# Design review: a minibinder for an ArsR/SmtB family transcription factor

The target is a bacterial metalloregulator of the ArsR/SmtB transcription factor family.

Target sequence: MGNRDEIRQLPEGALGLVAEMFKALSEPMRLRLVQALMEGEKTVSELVEETGGLQANVSKHLGVLLDAGVVGRRKQGLHSYYRITDETVYELCDLVCGSVRERLSADLKGFSTTGTPRA

Starting binder sequence: MSKEEIRELLRVILQAMREEYRKAGNPVKEAEAAAIERRLNDPNISKQEIKDLFLEAWILEMESS

Predicted structure:
Amino acid sequence: MGNRDEIRQLPEGALGLVAEMFKALSEPMRLRLVQALMEGEKTVSELVEETGGLQANVSKHLGVLLDAGVVGRRKQGLHSYYRITDETVYELCDLVCGSVRERLSADLKGFSTTGTPRA
Amino acid sequence: MSKEEIRELLRVILQAMREEYRKAGNPVKEAEAAAIERRLNDPNISKQEIKDLFLEAWILEMESS
Repeated sequence: MGNRDEIRQLPEGALGLVAEMFKALSEPMRLRLVQALMEGEKTVSELVEETGGLQANVSKHLGVLLDAGVVGRRKQGLHSYYRITDETVYELCDLVCGSVRERLSADLKGFSTTGTPRA
Repeated sequence: MSKEEIRELLRVILQAMREEYRKAGNPVKEAEAAAIERRLNDPNISKQEIKDLFLEAWILEMESS
């Protein structure tokens, strides 16, 4: 479990890290990857299968998530396994994923057509 | 997470977004993030409204405009 720079309180030193993580989550494919990883750690092949993306594209987005600290990677044999970094990051991911899904479910046109204005 | 924890998390995110947009010379996005932050500071805001503001912030950060 990673304990670096958790978001349990609002220290000034964490602003850049929080911004980088939120920025990394602000892309549809990366949000789908994170949603899949909230189920547990997975390989690139498993993520490709679950998201329907191309392996190179999935790997690229995983790299962005890794660099931002949203996910961690461990190697075992010839495979890399990705997972959400720690509990604090998991809660951020869950909050973002939930907010997007709830509003899209309530208004199917609002998100899929470049943003119907919300009241 | 409690309502207040979620509110503070989003406040931190918005402040960081505003600083990034300011440094990038994007006053339109900076002003939009500031408007979201102003709504977030409403003392009567509900937990659901905070989640709605998370979505607005997510959309703002995702847009390249």

All structures and effects on binding here come from a prediction model, so they are plausible estimates rather than measurements.

## E8V, L9Q and L55S

The mutant carrying E8V, L9Q and L55S is less likely to bind than the starting design, by the model. Originally, E8 and L9 in the binder's first helix graze target L10 and rest on target I7, respectively, while L55 in the third helix lies against target V100 and R103. The mutant cannot be placed reliably. Making both leucines polar may cost hydrophobic contact, but no single mutation can be blamed, and the starting design stays.

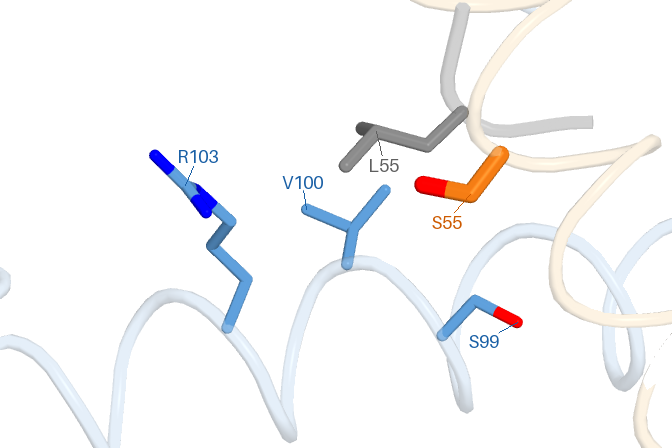
L55S beside target S99, V100 and R103, with the old side chain gray, the new one orange and target residues blue. The close-ups each come from a single predicted structure, whose polar contacts are dashed; some don't hold up in repeat predictions, and the text doesn't count them.

## E61D

E61D alone makes predicted binding far less likely. In the binder's third helix, E61 lies against target F22, K23 and S26; with aspartate, the binding geometry becomes uncertain. Aspartate keeps the charge but is a methylene shorter, which suggests that reach matters here.

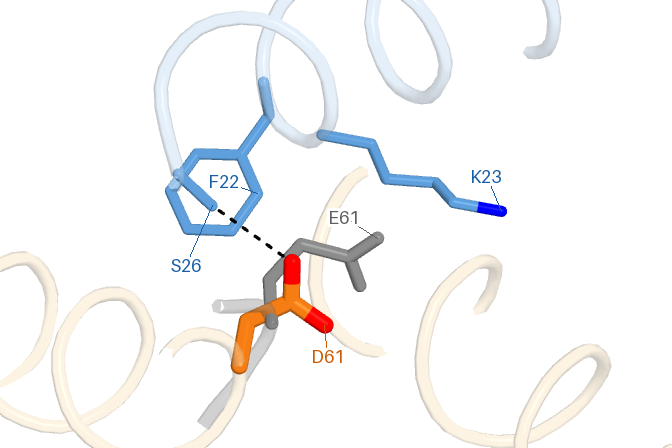
E61D with target F22, K23 and S26.

## M1N, F54Y and L55Q

With M1N, F54Y and L55Q, the model finds binding much less likely. The binder's terminal M1 originally meets target E91, F54 sits on target F22 and L95, and L55 meets target V100 and R103. Each replacement adds polarity, which may suit the nonpolar parts of this surface poorly, but there is no dependable structure to separate their effects.

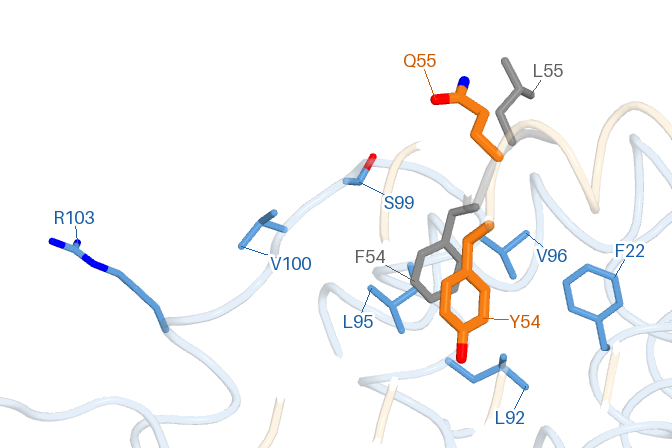
F54Y and L55Q among target F22, L95, V100 and R103.

## E8Q, L55S and E63Q

Combining E8Q, L55S and E63Q gives a mutant that is far more likely to bind, by the model, and it becomes the best design so far. Binder S55 gives up leucine's contact with target V100, sits against target S99 and R103, and hydrogen bonds to that arginine. Binder Q8 and Q63 make no consistent target contact, and E61 no longer lies against target F22.

A small polar residue plausibly suits this polar edge of the site. However, removing the two negative charges could also contribute, and L55S has already appeared in an unfavorable combination. All three mutations carry forward.

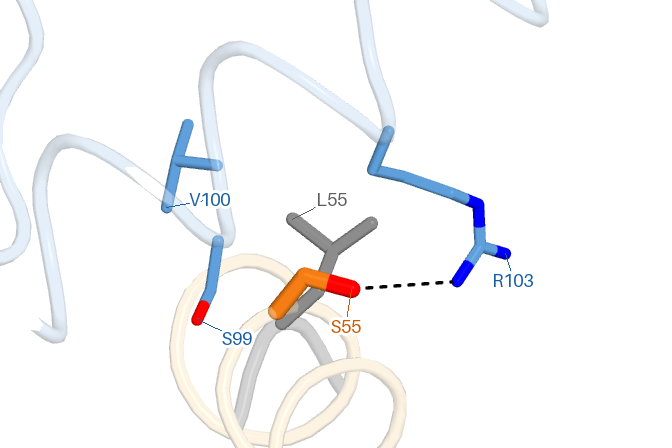
L55S next to target S99, V100 and R103.

## I13V, F54E and A57L

Predicted binding becomes far less likely with I13V, F54E and A57L. All three original binder residues touch target F22; I13 also reaches target V18, and F54 reaches target L95 and V96. The mutant has no reliable placement. A carboxylate in this hydrophobic cluster is a likely cause, though the smaller valine or bulkier leucine could also disturb the fit.

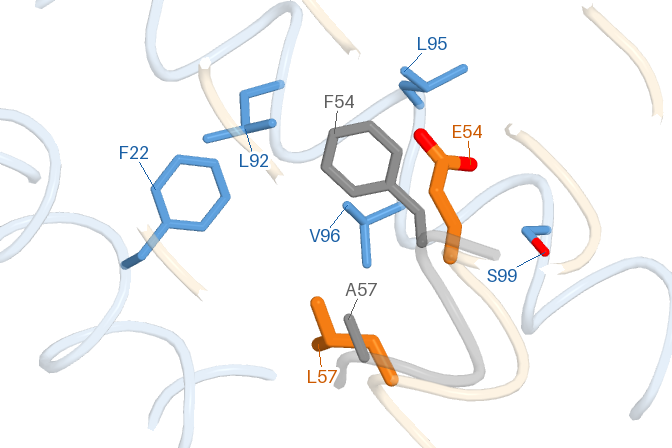
F54E and A57L near target F22, L95 and V96.

## F54M

The model rates the F54M mutant as more likely to bind, making it the best design so far. Methionine keeps the contacts with target F22 and L95 and trades target V96 for S99, while a backbone hydrogen bond between binder K51 and target S99 disappears. A flexible hydrophobic chain may settle here more easily than a rigid ring. F54M carries forward.

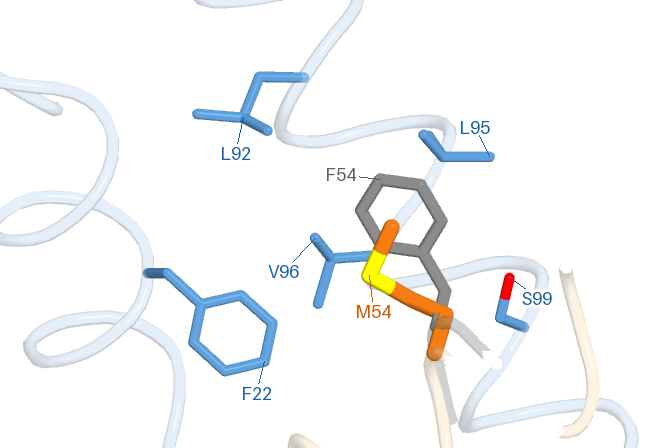
F54M with target F22, L95, V96 and S99.

## L9A

L9A leaves the binder much less likely to bind in the prediction. Binder L9 now nestles against target I7, V18 and L92, whereas alanine only brushes target L10 and V18. Binder W58 also loses its packing against target L25. Leucine appears to anchor the first helix in a hydrophobic patch that a methyl group cannot fill.

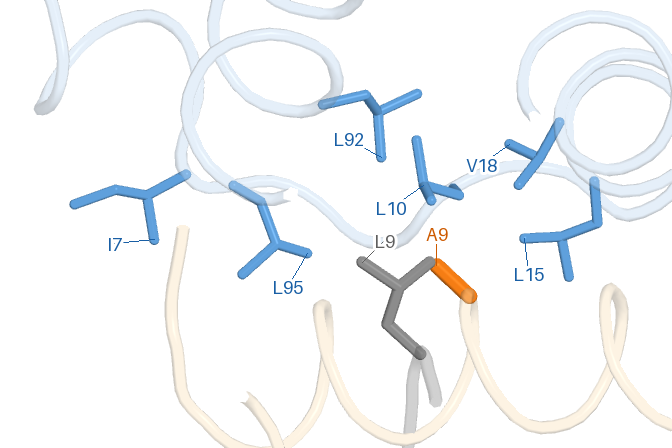
L9A among target I7, L10, V18 and L92.

## R18K, S55L and E61M

Together, R18K, S55L and E61M sharply lower the modelled likelihood of binding. Binder R18 has no lasting target contact, S55 rests on target R103, and E61 lies against target K23 and S26. The mutant's position on the target is uncertain. Placing hydrophobic side chains against these polar partners may be responsible, but the return to leucine is not tested by itself.

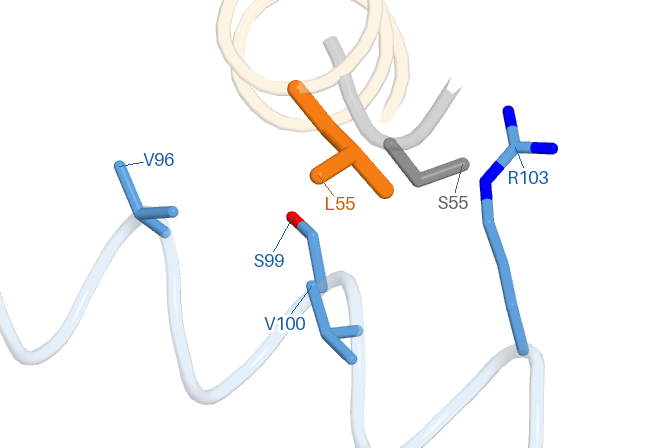
S55L beside target V96, S99, V100 and R103.

## M62G

By the model, the M62G mutant is about as likely to bind as the best design so far. Binder M62, near the end of the third helix, lies on target S26 and P28, while glycine only skims that serine. These contacts therefore seem to add little. Without a gain, M62 stays.

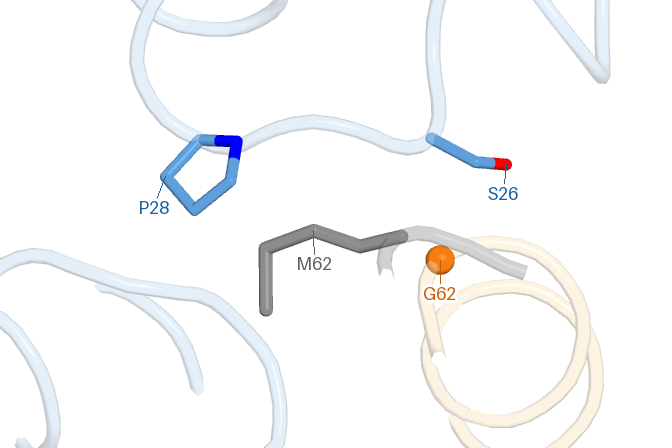
M62G with target S26 and P28.

## R18K, R39E and E61M

A mutant with R18K, R39E and E61M is predicted to be far less likely to bind, and it yields no trustworthy arrangement. Neither binder R18 nor R39, in the second helix, steadily touches the target beforehand. Suspicion therefore falls on losing the glutamate beside target K23 and S26, although the charge reversal at binder position 39 could matter too.

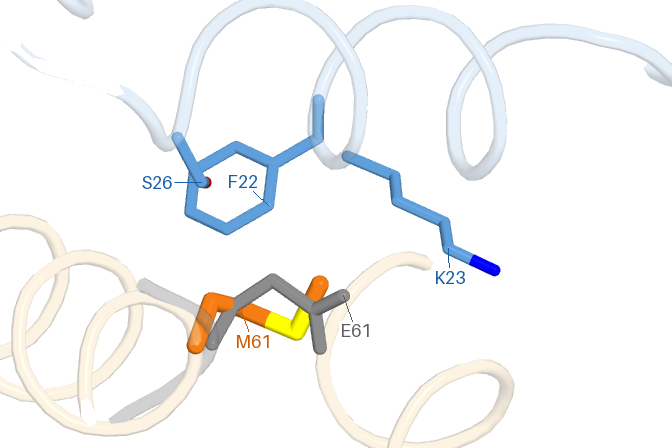
E61M, with the mutant laid onto the earlier design's pose, near target F22, K23 and S26.

## Q8E, Q48R and W58F

Q8E, Q48R and W58F make binding much less likely, according to the model. Binder W58, in the third helix, fits among target F22, L25, S26, E27, P28, L31 and V100, and hydrogen bonds to the backbone of target L25. Phenylalanine keeps much of that packing and adds target V96, but loses target E27 and P28 and has no NH in its ring to supply the bond.

Binder R48 also loses the hydrogen bond that Q48 makes to target E102, and M54 loses target S99. Binder position 8 still has no steady partner. The missing indole is a plausible cause, though it is not isolated.

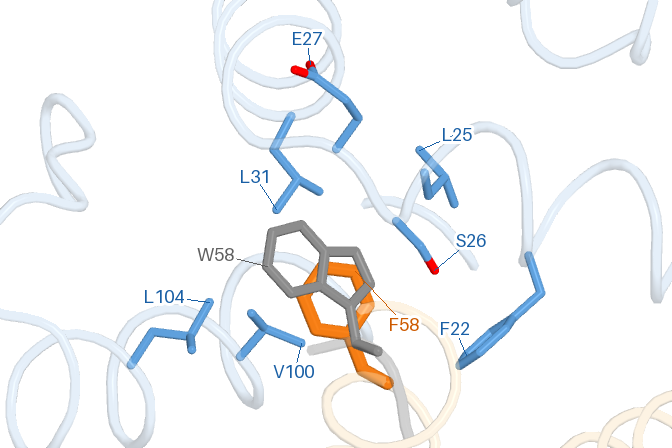
W58F among target F22, L25, S26, L31 and V100.

## E61L

On its own, E61L greatly reduces the predicted likelihood of binding. The glutamate lies against target K23 and S26, and the leucine mutant has no clear placement. Taken with E61D, this suggests that the site needs both length and a polar, probably acidic, tip near the lysine.

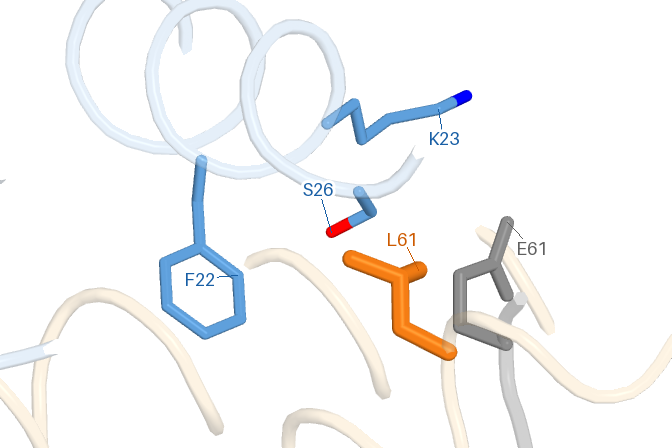
E61L beside target F22, K23 and S26.

## I6L

The I6L mutant is far less likely to bind, by the model. Binder I6, early in the first helix, leans on target L95, and with leucine the complex is no longer predicted with confidence. The side chains are isomers, so branching may matter, but the contacts do not explain so large an effect.

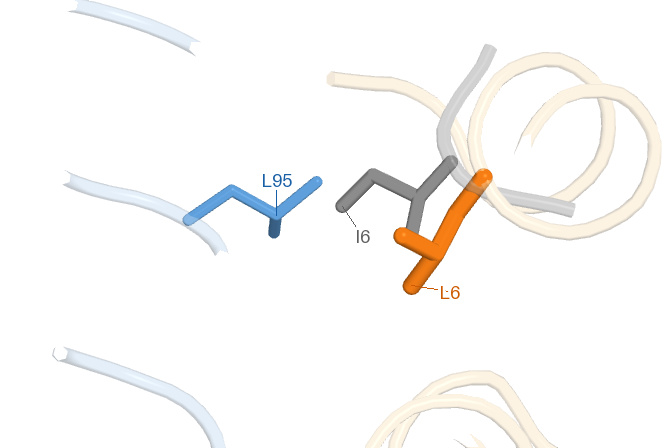
I6L next to target L95.

## Q8E, W58S and M62Q

The model makes binding far less likely for Q8E, W58S and M62Q, and cannot place the mutant reliably. Serine is too small to reproduce binder W58's broad contact around target F22, L25 and P28. Since binder Q8 has no regular partner and M62 tolerates glycine, losing the tryptophan is the likeliest explanation.

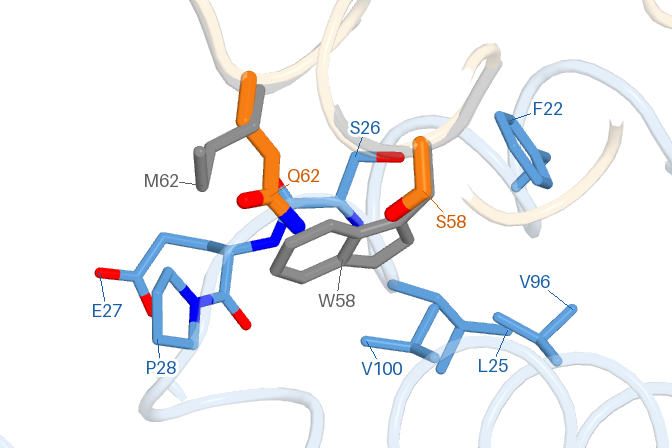
W58S and M62Q, with the mutant laid onto the earlier design's pose, near target F22, L25, S26 and P28.

## L9Y, Q48R and E61S

With L9Y, Q48R and E61S, the computed chance of binding falls steeply. Binder Y9 keeps target V18 and L92 but swaps target I7 for L10. Binder R48 forms a salt bridge with target E102, and S61 hydrogen bonds to target S26 while losing target K23.

Elsewhere, binder M17 and A57 both come away from target F22, and W58 from target E27. The new polar bonds apparently fail to offset this looser packing, which could stem from the bulky tyrosine or the short serine.

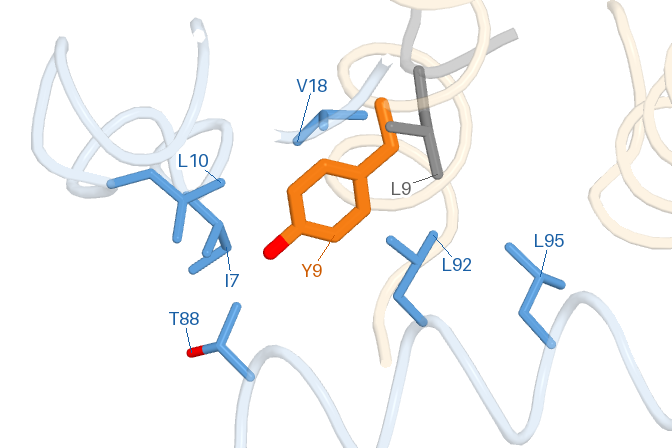
L9Y among target I7, L10, V18 and L92.

## E5K, Q48V and S55N

E5K, Q48V and S55N produce a mutant that the model considers less likely to bind. Binder position 5 has no stable target contact with either charge, and N55 rests on target R103 as serine does. The clearest change is at binder position 48, where valine cannot keep the hydrogen bond to target E102. That loss may contribute to the decline.

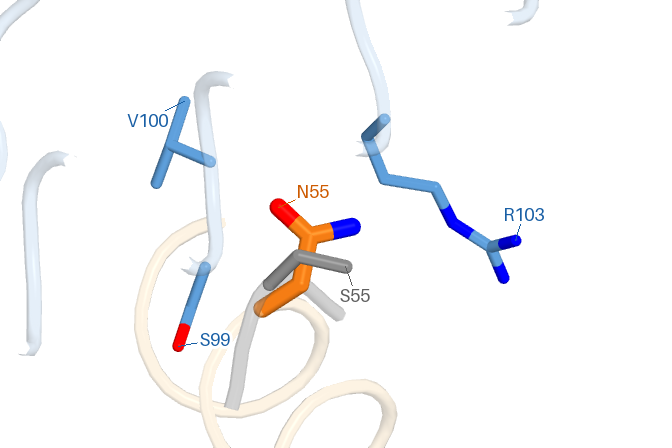
S55N beside target S99, V100 and R103.

## M1H

M1H makes binding less likely in the prediction. The binder's terminal methionine now only grazes target E91 and L95, whereas histidine settles against both. The closer contact does not explain the outcome, and M1 stays.

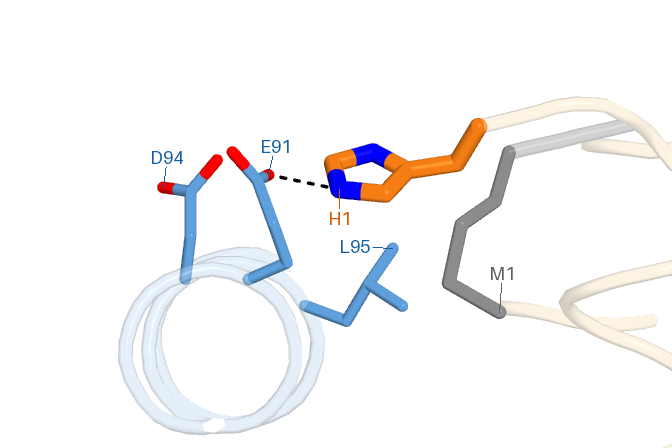
M1H with target E91, D94 and L95.

## The design with E8Q, F54M, L55S and E63Q

The best design overall carries E8Q, F54M, L55S and E63Q. By the model, it is far more likely to bind than the starting design, and its interface is predicted with confidence.

Final binder sequence: MSKEEIRQLLRVILQAMREEYRKAGNPVKEAEAAAIERRLNDPNISKQEIKDLMSEAWILEMQSS

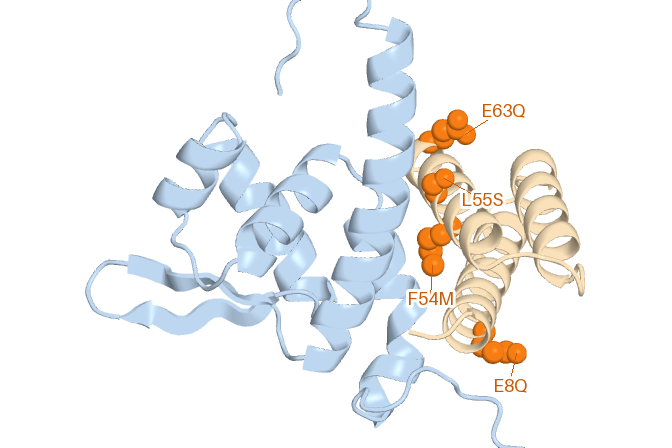
The whole final complex, with the target pale blue, the binder pale orange and side chains that differ from the start as orange spheres.

## What this target wants from a binder

The predictions favor hydrophobic cover around target F22, supplied by binder I13, M17, M54, A57 and W58. Methionine does better than phenylalanine at binder position 54. Tryptophan at 58 offers broad packing and a hydrogen bond to the target L25 backbone, although its replacements are only tested alongside other mutations. In the first helix, the model prefers isoleucine at 6 against target L95 and leucine at 9 against target I7, V18 and L92.

Around that core, the favored design is polar. Glutamate at binder position 61, beside target K23 and S26, has the strongest support. Binder Q48 at target E102 and S55 at target R103 are supported only by combined mutations, and the salt bridge from binder E20 to target K23 is untested. Binder position 62 appears able to do without its side chain.

The predictions argue against shortening binder E61 or making it hydrophobic, trimming L9 to alanine, and treating leucine as a safe substitute for I6. Less directly, they discourage replacing W58, putting a charge at binder position 54, and gaining polar bonds at the expense of packing around target F22.